# Side-chain replacements in a nanobody against glycine cleavage system H protein

The target is a bacterial glycine cleavage system H protein.

Target sequence: MAKRPADARYLPTHEWGRLEKDGTVTVGITDFAVDQLNDLTFVDFRKEKGDKIEKGESFGEIESVKAVSDMYCPVSGTVLAVNSDVSANDFEALKKDAFGKGWLLKIKPSNPKELDSAKSLADYEKQLASEAH

Starting nanobody, numbered sequentially along the chain: QVQLVESGGALVQPGGSLRLSCAASGFTSGIGNGRWYRQAPGKEREWVAGIRSYRNKISYEDSVEGRFTISRDDARNTVYLQMNSLKPEDTAVYYCAANEKQDKPITEIYWGQGTQVTVSS

Structure prediction before any mutation:
């Protein structure tokens, strides 16, 4: 199982955002979300390179055989890239490396401090423990 | 209580056309997203086309783009798949799937029973 990075920030809806050294923000969904969805079948990105996005806005939907889930962006900014493998419905990297090669968006943030309102790893794992019952 | 019922599957010649329909009942808030999947014998079920409630955005799997058209009629809670220029490799059971229009992060997908499309000379 992938170890969840301590330098990422986490949303209650199971997205992660990481401020990179170059000032961009990388966004994805967690290993927990991937496991909950299970048999991934399709992703529909609502955004493409050059689009504006606001904190909390859904940037797409991801489907499995059982469920569909919106994916929410943790920061406002401009979309720099969408993961081309995932947008072509190749989920191998997402399943095996959710916090690395399984990234979904890269964002030039308008205000990177918006990530501070998302959960730390510790708070996110506390949420997961309570959701497990 | 929720039901999706597909219709329109048939045996057709290569190059022919079919129109599939998927009528949804039991949704309180109507169809959120509608989509079609297909499954050929011995293969995994694959996504074919989808139509979102968000701006009625439409997406297609590459092999059907330009030949298939998905549409929806929200007043009748129905999703359609117009299939043109059919090829033998389009032979499959076609499944309608939809979620209810909801304000939840994760929404259950309901499935129809499937309708058989066979493209053969």
């Amino acid at each position: 199982m992938a170890k969840r990075p301590a330098d990422a920030r986490y949303l209650p809806t199971h997205e992660w955002g990481r401020l990179e050294k170059d000032g961009t923000v990388t966004v994805g969904i967690t290993d927990f979300a991937v496991d909950q969805l299970n048999d991934l079948t399709f992703v529909d990105f609502r955004k493409e390179k050059g689009d504006k996005i606001e904190k909390g806005e859904s940037f797409g939907e991801i489907e499995s055989v059982k469920a569909v889930s919106d994916m929410y962006c943790p920061v406002s900014g401009t979309v720099l890239a969408v993961n081309s493998d995932v947008s072509a419905n190749d989920f191998e990297a997402l399943k095996k490396d959710a916090f690395g090669k399984g990234w979904l968006l890269k964002i030039k943030p308008s205000n990177p401090k918006e990530l501070d309102s998302a959960k730390s790893l510790a708070d996110y794992e506390k949420q997961l423990a309570s959701e497990a019952h | 209580q929720v039901q999706l019922v597909e219709s329109g599957g048939a045996l057709v010649q290569p190059g022919g056309s079919l129109r599939l329909s998927c009528a949804a009942s039991g949704f309180t808030s109507g169809i959120g997203n509608g989509r079609w999947y297909r499954q050929a014998p011995g293969k995994e079920r694959e996504w074919v086309a989808g139509i979102r409630s968000y701006r009625n955005k439409i997406s297609y799997e590459d092999s059907v783009e330009g030949r298939f058209t998905i549409s929806r009629d929200d007043a009748r809670n129905t999703v359609y798949l117009q299939m043109n220029s059919l090829k033998p490799e389009d032979t499959a059971v076609y499944y309608c799937a939809a979620n209810e229009k909801q304000d939840k992060p994760i929404t259950e997908i309901y499935w129809g029973q499937g309708t058989q499309v066979t493209v053969s000379s």

All structures and changes in binding described here are computed, not measured.

Step 1. T107->G removes a side chain in the nanobody's CDR3, where the threonine makes a backbone-to-backbone hydrogen bond with target V68. Under this replacement, predicted affinity holds steady, and the starting design remains the template, the best design so far. Glycine keeps the bond, which suggests that the threonine side chain adds little.

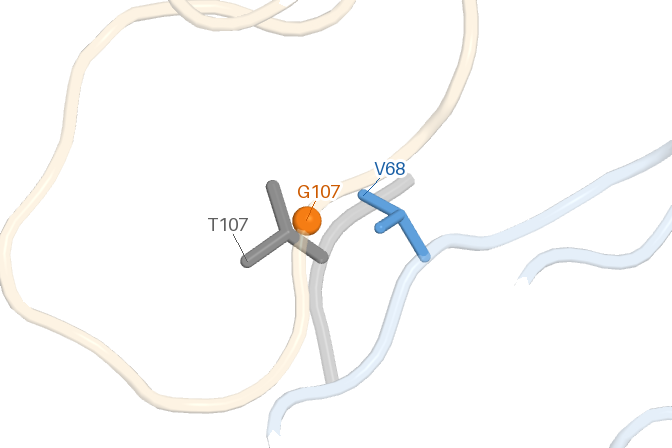
T107->G beside target V68, with the old side chain in gray, the new one in orange and target residues in blue. The close-ups each come from a single predicted structure, whose polar contacts are dashed; the text counts only contacts that most of the models share.

Step 2. R35->K exchanges one positive residue for another in CDR1, where the arginine forms a salt bridge with target E63. The replacement weakens predicted binding and is dropped. The variant cannot be placed reliably on the target. Charge alone seems insufficient, perhaps because lysine lacks the reach and multiple hydrogen-bonding directions of arginine.

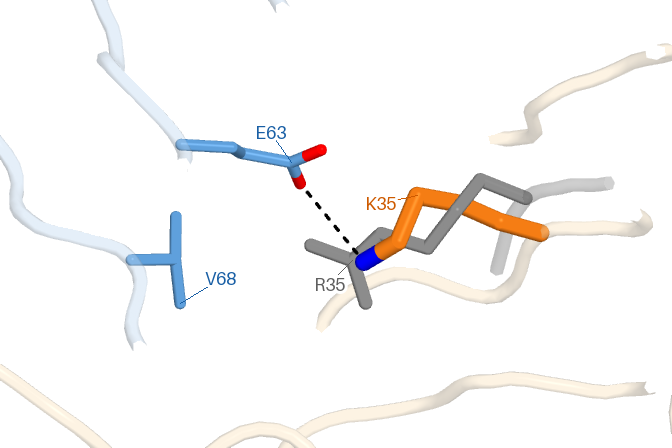
R35->K with target E63 and V68.

Step 3. R52->Y replaces a CDR2 arginine that lies against target F42, D44 and E61 and forms salt bridges with target D44, E61 and E63. Per the model, it probably impairs recognition, and the template stays. No dependable complex emerges, but a neutral ring is unlikely to substitute for a cation shared among three carboxylates.

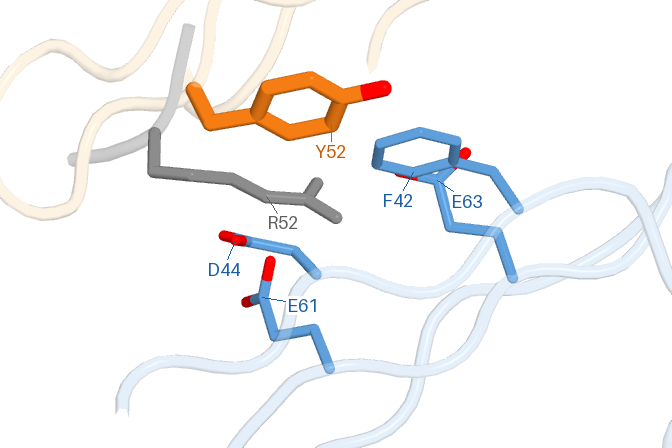
R52->Y with target F42, D44, E61 and E63.

Step 4. P105->G replaces a CDR3 proline that rests on target T13 and hydrogen-bonds through its backbone to target S69 and D70. Under this replacement, predicted affinity goes up, and the variant becomes the template. G105 only grazes target V68, S69, D70 and Y72, so the contacts do not explain the gain. Release from proline's rigid ring may let the loop settle more comfortably.

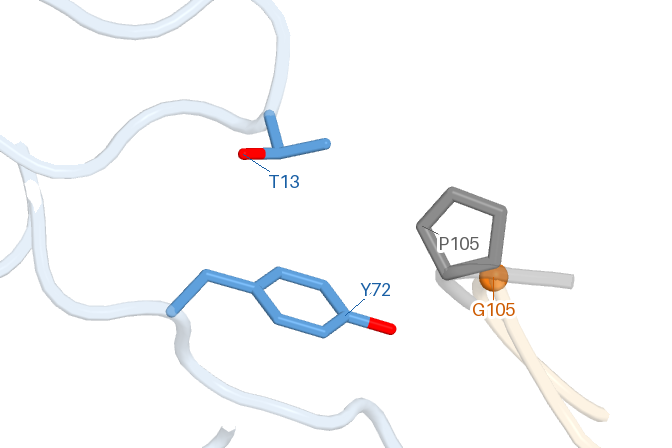
P105->G with target T13 and Y72.

Step 5. G105->E/I106->P changes the loosely contacting glycine and its neighbor, an isoleucine that leans on target Q36. The pair weakens predicted binding and is not kept. E105 lies against target S69 and D70 and hydrogen-bonds to target Y72, while P106 only brushes target A67, V68 and S69. Repulsion between E105 and the nearby target D70, loss of isoleucine packing or a stiffer backbone could each be responsible.

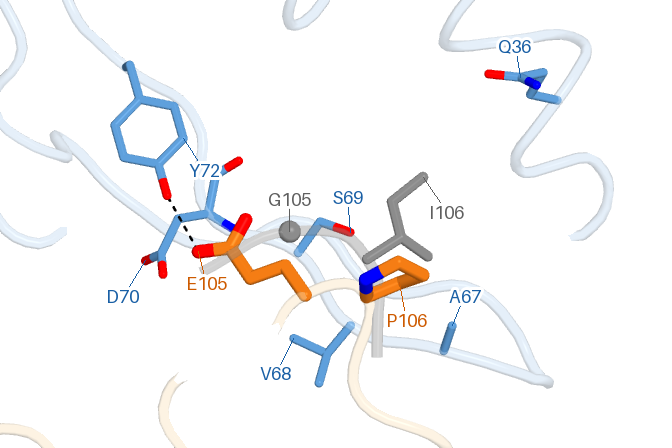
G105->E/I106->P with target Q36, A67, V68, S69, D70 and Y72.

Step 6. G105->D puts a shorter acid in place of the same glycine, which skims target V68, S69, D70 and Y72. Per the model, it probably leaves recognition intact, and the template keeps glycine. D105 recovers the contact with target T13 and the backbone hydrogen bond to target S69. Since aspartate serves about as well as glycine, the gain in step 4 likely reflects removal of proline more than a need for a tiny residue.

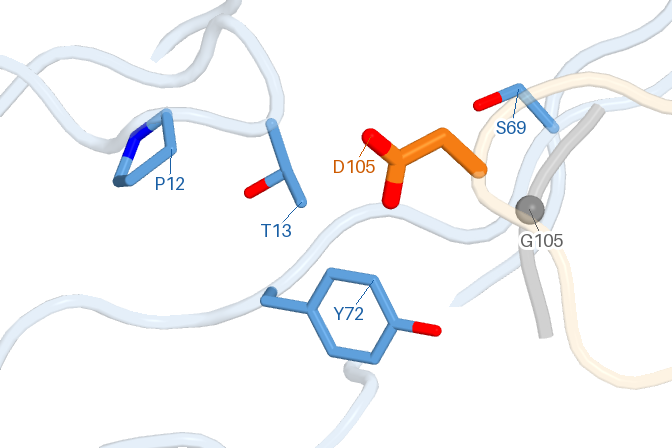
G105->D with target P12, T13, S69 and Y72.

Step 7. D103->L puts a hydrophobic side chain in place of a CDR3 aspartate in marginal contact with target D70 and Y72. Under this replacement, computed affinity stays about level, and the template is unchanged. L103 makes no lasting contact, so this position appears peripheral to the interface.

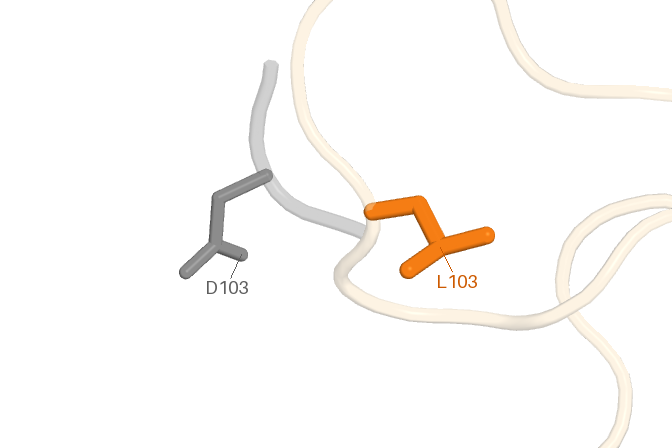
D103->L, with the old binder laid onto the new pose and no target residue near enough to draw.

Step 8. E108->D/I109->E alters two CDR3 residues. E108 hardly reaches target K66, whereas I109 sits against target K66, A67 and V68 and shares a backbone hydrogen bond with that lysine. The pair greatly weakens predicted binding and is dropped. The model finds no reliable bound arrangement. A charge in place of the well-packed isoleucine is the likelier cause, although the two replacements are not tested separately.

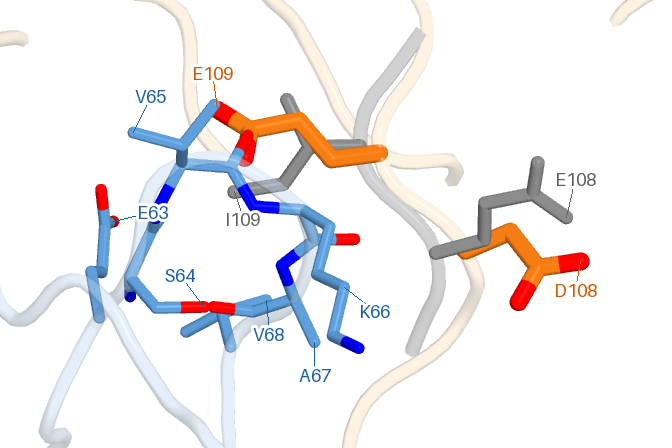
E108->D/I109->E laid onto the template's pose, with target E63 through V68.

Step 9. R35->N/E108->I removes the arginine paired with target E63 and the glutamate at the edge of target K66. Per the model, the combination probably impairs recognition, and the template stands. N35 hydrogen-bonds to target E63, and I108 remains marginal. Binder N33 gains a hydrogen bond to target E63 and binder I109 gains contact with target E63 and V65, while binder R52 loses its packing against target E61. Together with step 2, this suggests that the arginine's salt bridge is hard to replace, though I108 may share the cost.

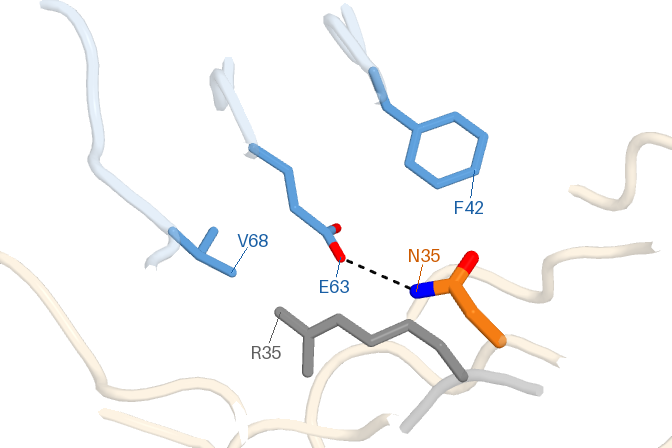
R35->N with target F42, E63 and V68.

Step 10. K104->G/T107->G removes two CDR3 side chains. K104 just reaches target Y72, and T107 pairs with the backbone of target V68. Under these replacements, predicted affinity rises, and both enter the template. G104 lightly contacts target D70 and Y72, and G107 keeps the backbone bond, so the contacts offer no clear explanation. T107->G alone is neutral on the starting design, which points to K104->G or to a joint effect of the glycines on loop shape.

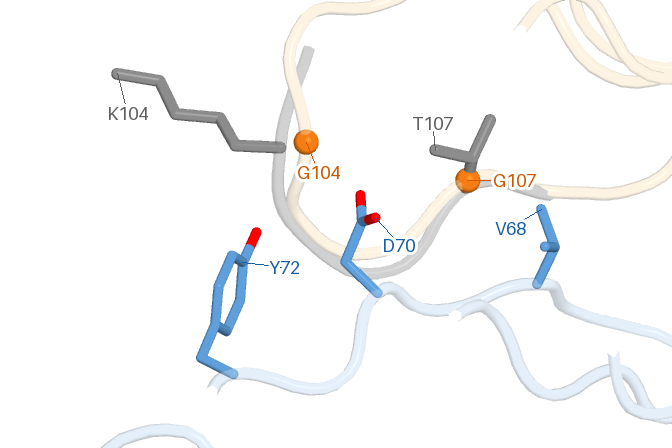
K104->G/T107->G with target V68, D70 and Y72.

Step 11. K57->N/I109->N changes two loops. In CDR2, K57 lies against target D44 and forms a salt bridge with it, while in CDR3, I109 covers target K66, A67 and V68. The pair sharply weakens modelled binding and is discarded. The variant has no trustworthy position on the target. Asparagine offers neither the lysine's charge nor the isoleucine's hydrophobic surface, and either loss could account for the result.

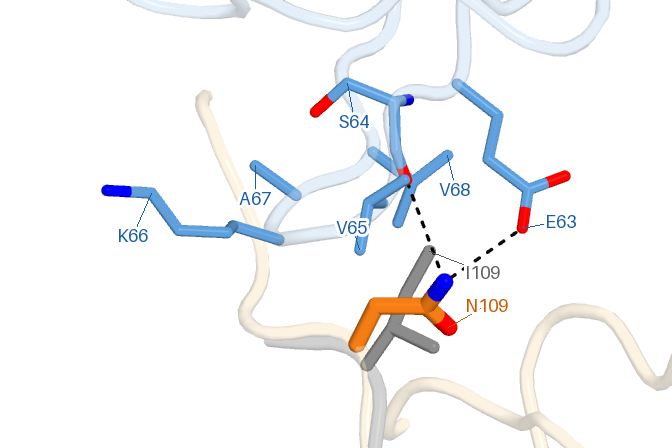
I109->N with target E63 through V68.

Step 12. Q102->R/G107->A changes a CDR3 glutamine with no persistent target contact and the glycine bonded to the backbone of target V68. Per the model, the pair probably enhances recognition, and it is carried into the template. R102 forms salt bridges with target E61 and D70, and A107 retains the backbone bond. Binder G105 gains a backbone hydrogen bond with target D70, and binder I106 settles against target A67 and S69. A cation between two acids is a plausible source of the gain, but alanine may also help by steadying a glycine-rich loop.

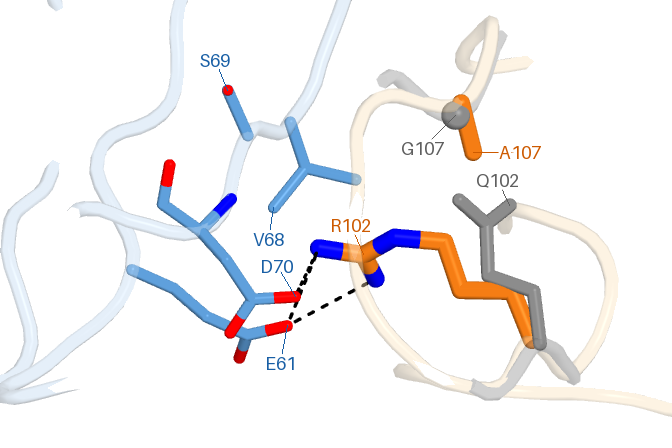
Q102->R/G107->A with target E61, V68, S69 and D70.

Step 13. K57->Y puts an aromatic ring in place of the lysine that contacts target D44 and pairs with its charge. Under this replacement, predicted affinity falls steeply, and the template keeps lysine. Y57 has no stable contact with the target. With only one residue changed, the lost interaction with target D44 is the likely reason.

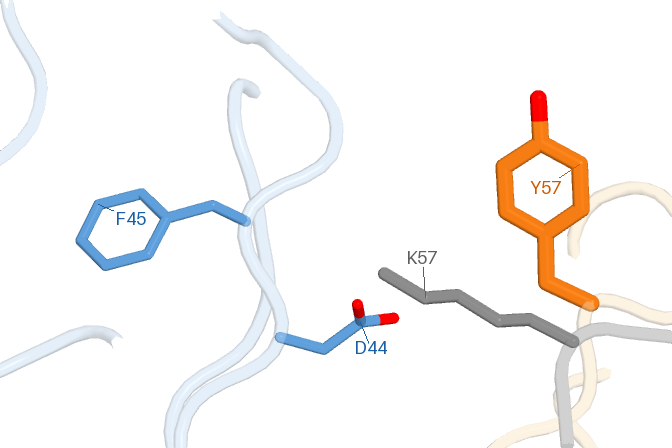
K57->Y with target D44 and F45.

Step 14. N99->Y enlarges a CDR3 residue that rests against target V68. It strongly weakens predicted binding and is not adopted. Y99 keeps that contact and adds a hydrogen bond to target E61, but binder G105 loses its backbone bond with target D70, and binder I106 its packing against target A67. The ring may displace the rest of the loop.

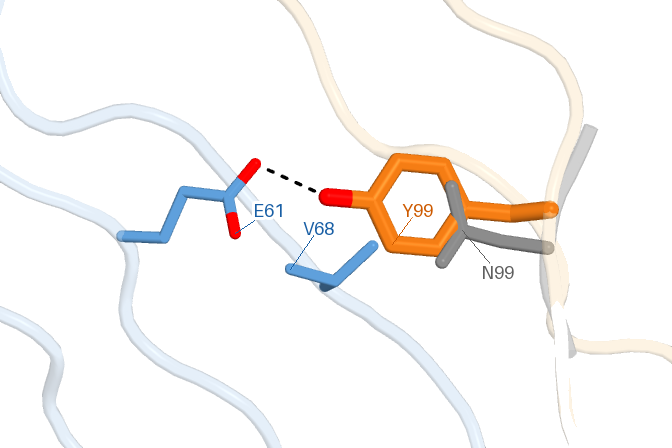
N99->Y with target E61 and V68.

Step 15. N99->V replaces the same asparagine beside target V68 with a branched hydrophobic residue of similar size. Per the model, it probably impairs recognition severely, and the template is retained. V99 still touches target V68, but binder I106 loses its packing against target A67, and binder I109 its backbone bond with target K66. Bulk alone cannot explain both results at position 99. The compact, polar asparagine may support a loop shape that neither substitute preserves.

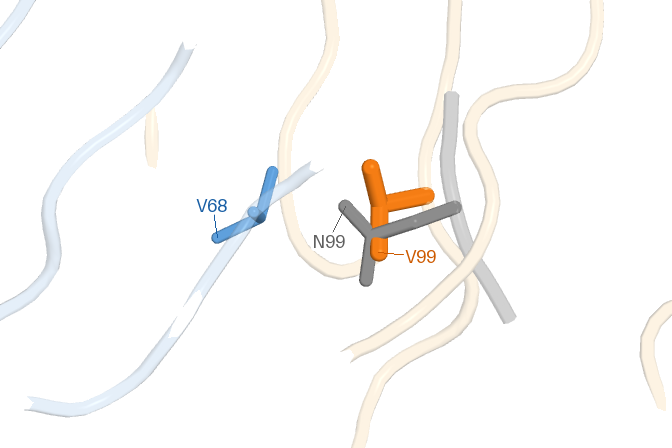
N99->V with target V68.

The best design is the template from step 12, which differs from the start by Q102->R/K104->G/P105->G/T107->A. Its predicted binding is far better than that of the starting nanobody, and its interface is modelled with confidence.

Final sequence: QVQLVESGGALVQPGGSLRLSCAASGFTSGIGNGRWYRQAPGKEREWVAGIRSYRNKISYEDSVEGRFTISRDDARNTVYLQMNSLKPEDTAVYYCAANEKRDGGIAEIYWGQGTQVTVSS

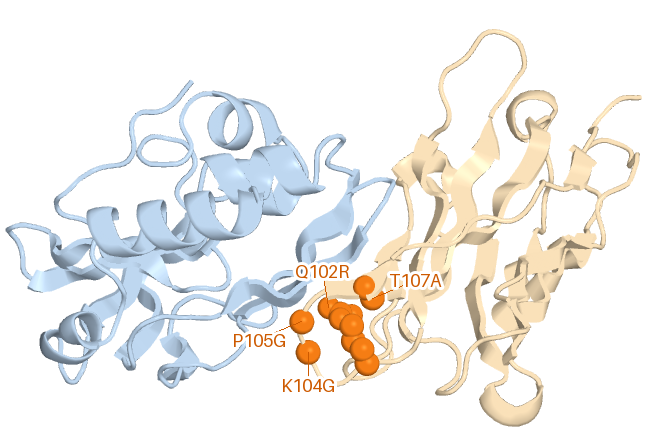
The final complex, with the target in pale blue, the binder in pale orange and side chains that differ from the start as orange spheres.

The predictions favor a binder that meets the target's acidic D44, E61, E63 and D70 with long, positive side chains: arginine at binder positions 35 and 52, lysine at 57 and probably arginine at 102. They also favor a CDR3 whose backbone, at 105, 107 and 109, pairs with target D70, V68 and K66. That pairing appears best supported by asparagine at 99, small residues at 104 and 107, and glycine or aspartate at 105. Isoleucines at 106 and 109 supply hydrophobic packing, although neither is varied alone. Binder W47 and W111 cover target F42 and V65 but are untested, while binder position 103 tolerates leucine. The changes to avoid are removing the cations that face the acids, substituting even lysine for R35, restoring proline at 105, placing tyrosine or valine at 99 and, probably, making 109 polar or charged.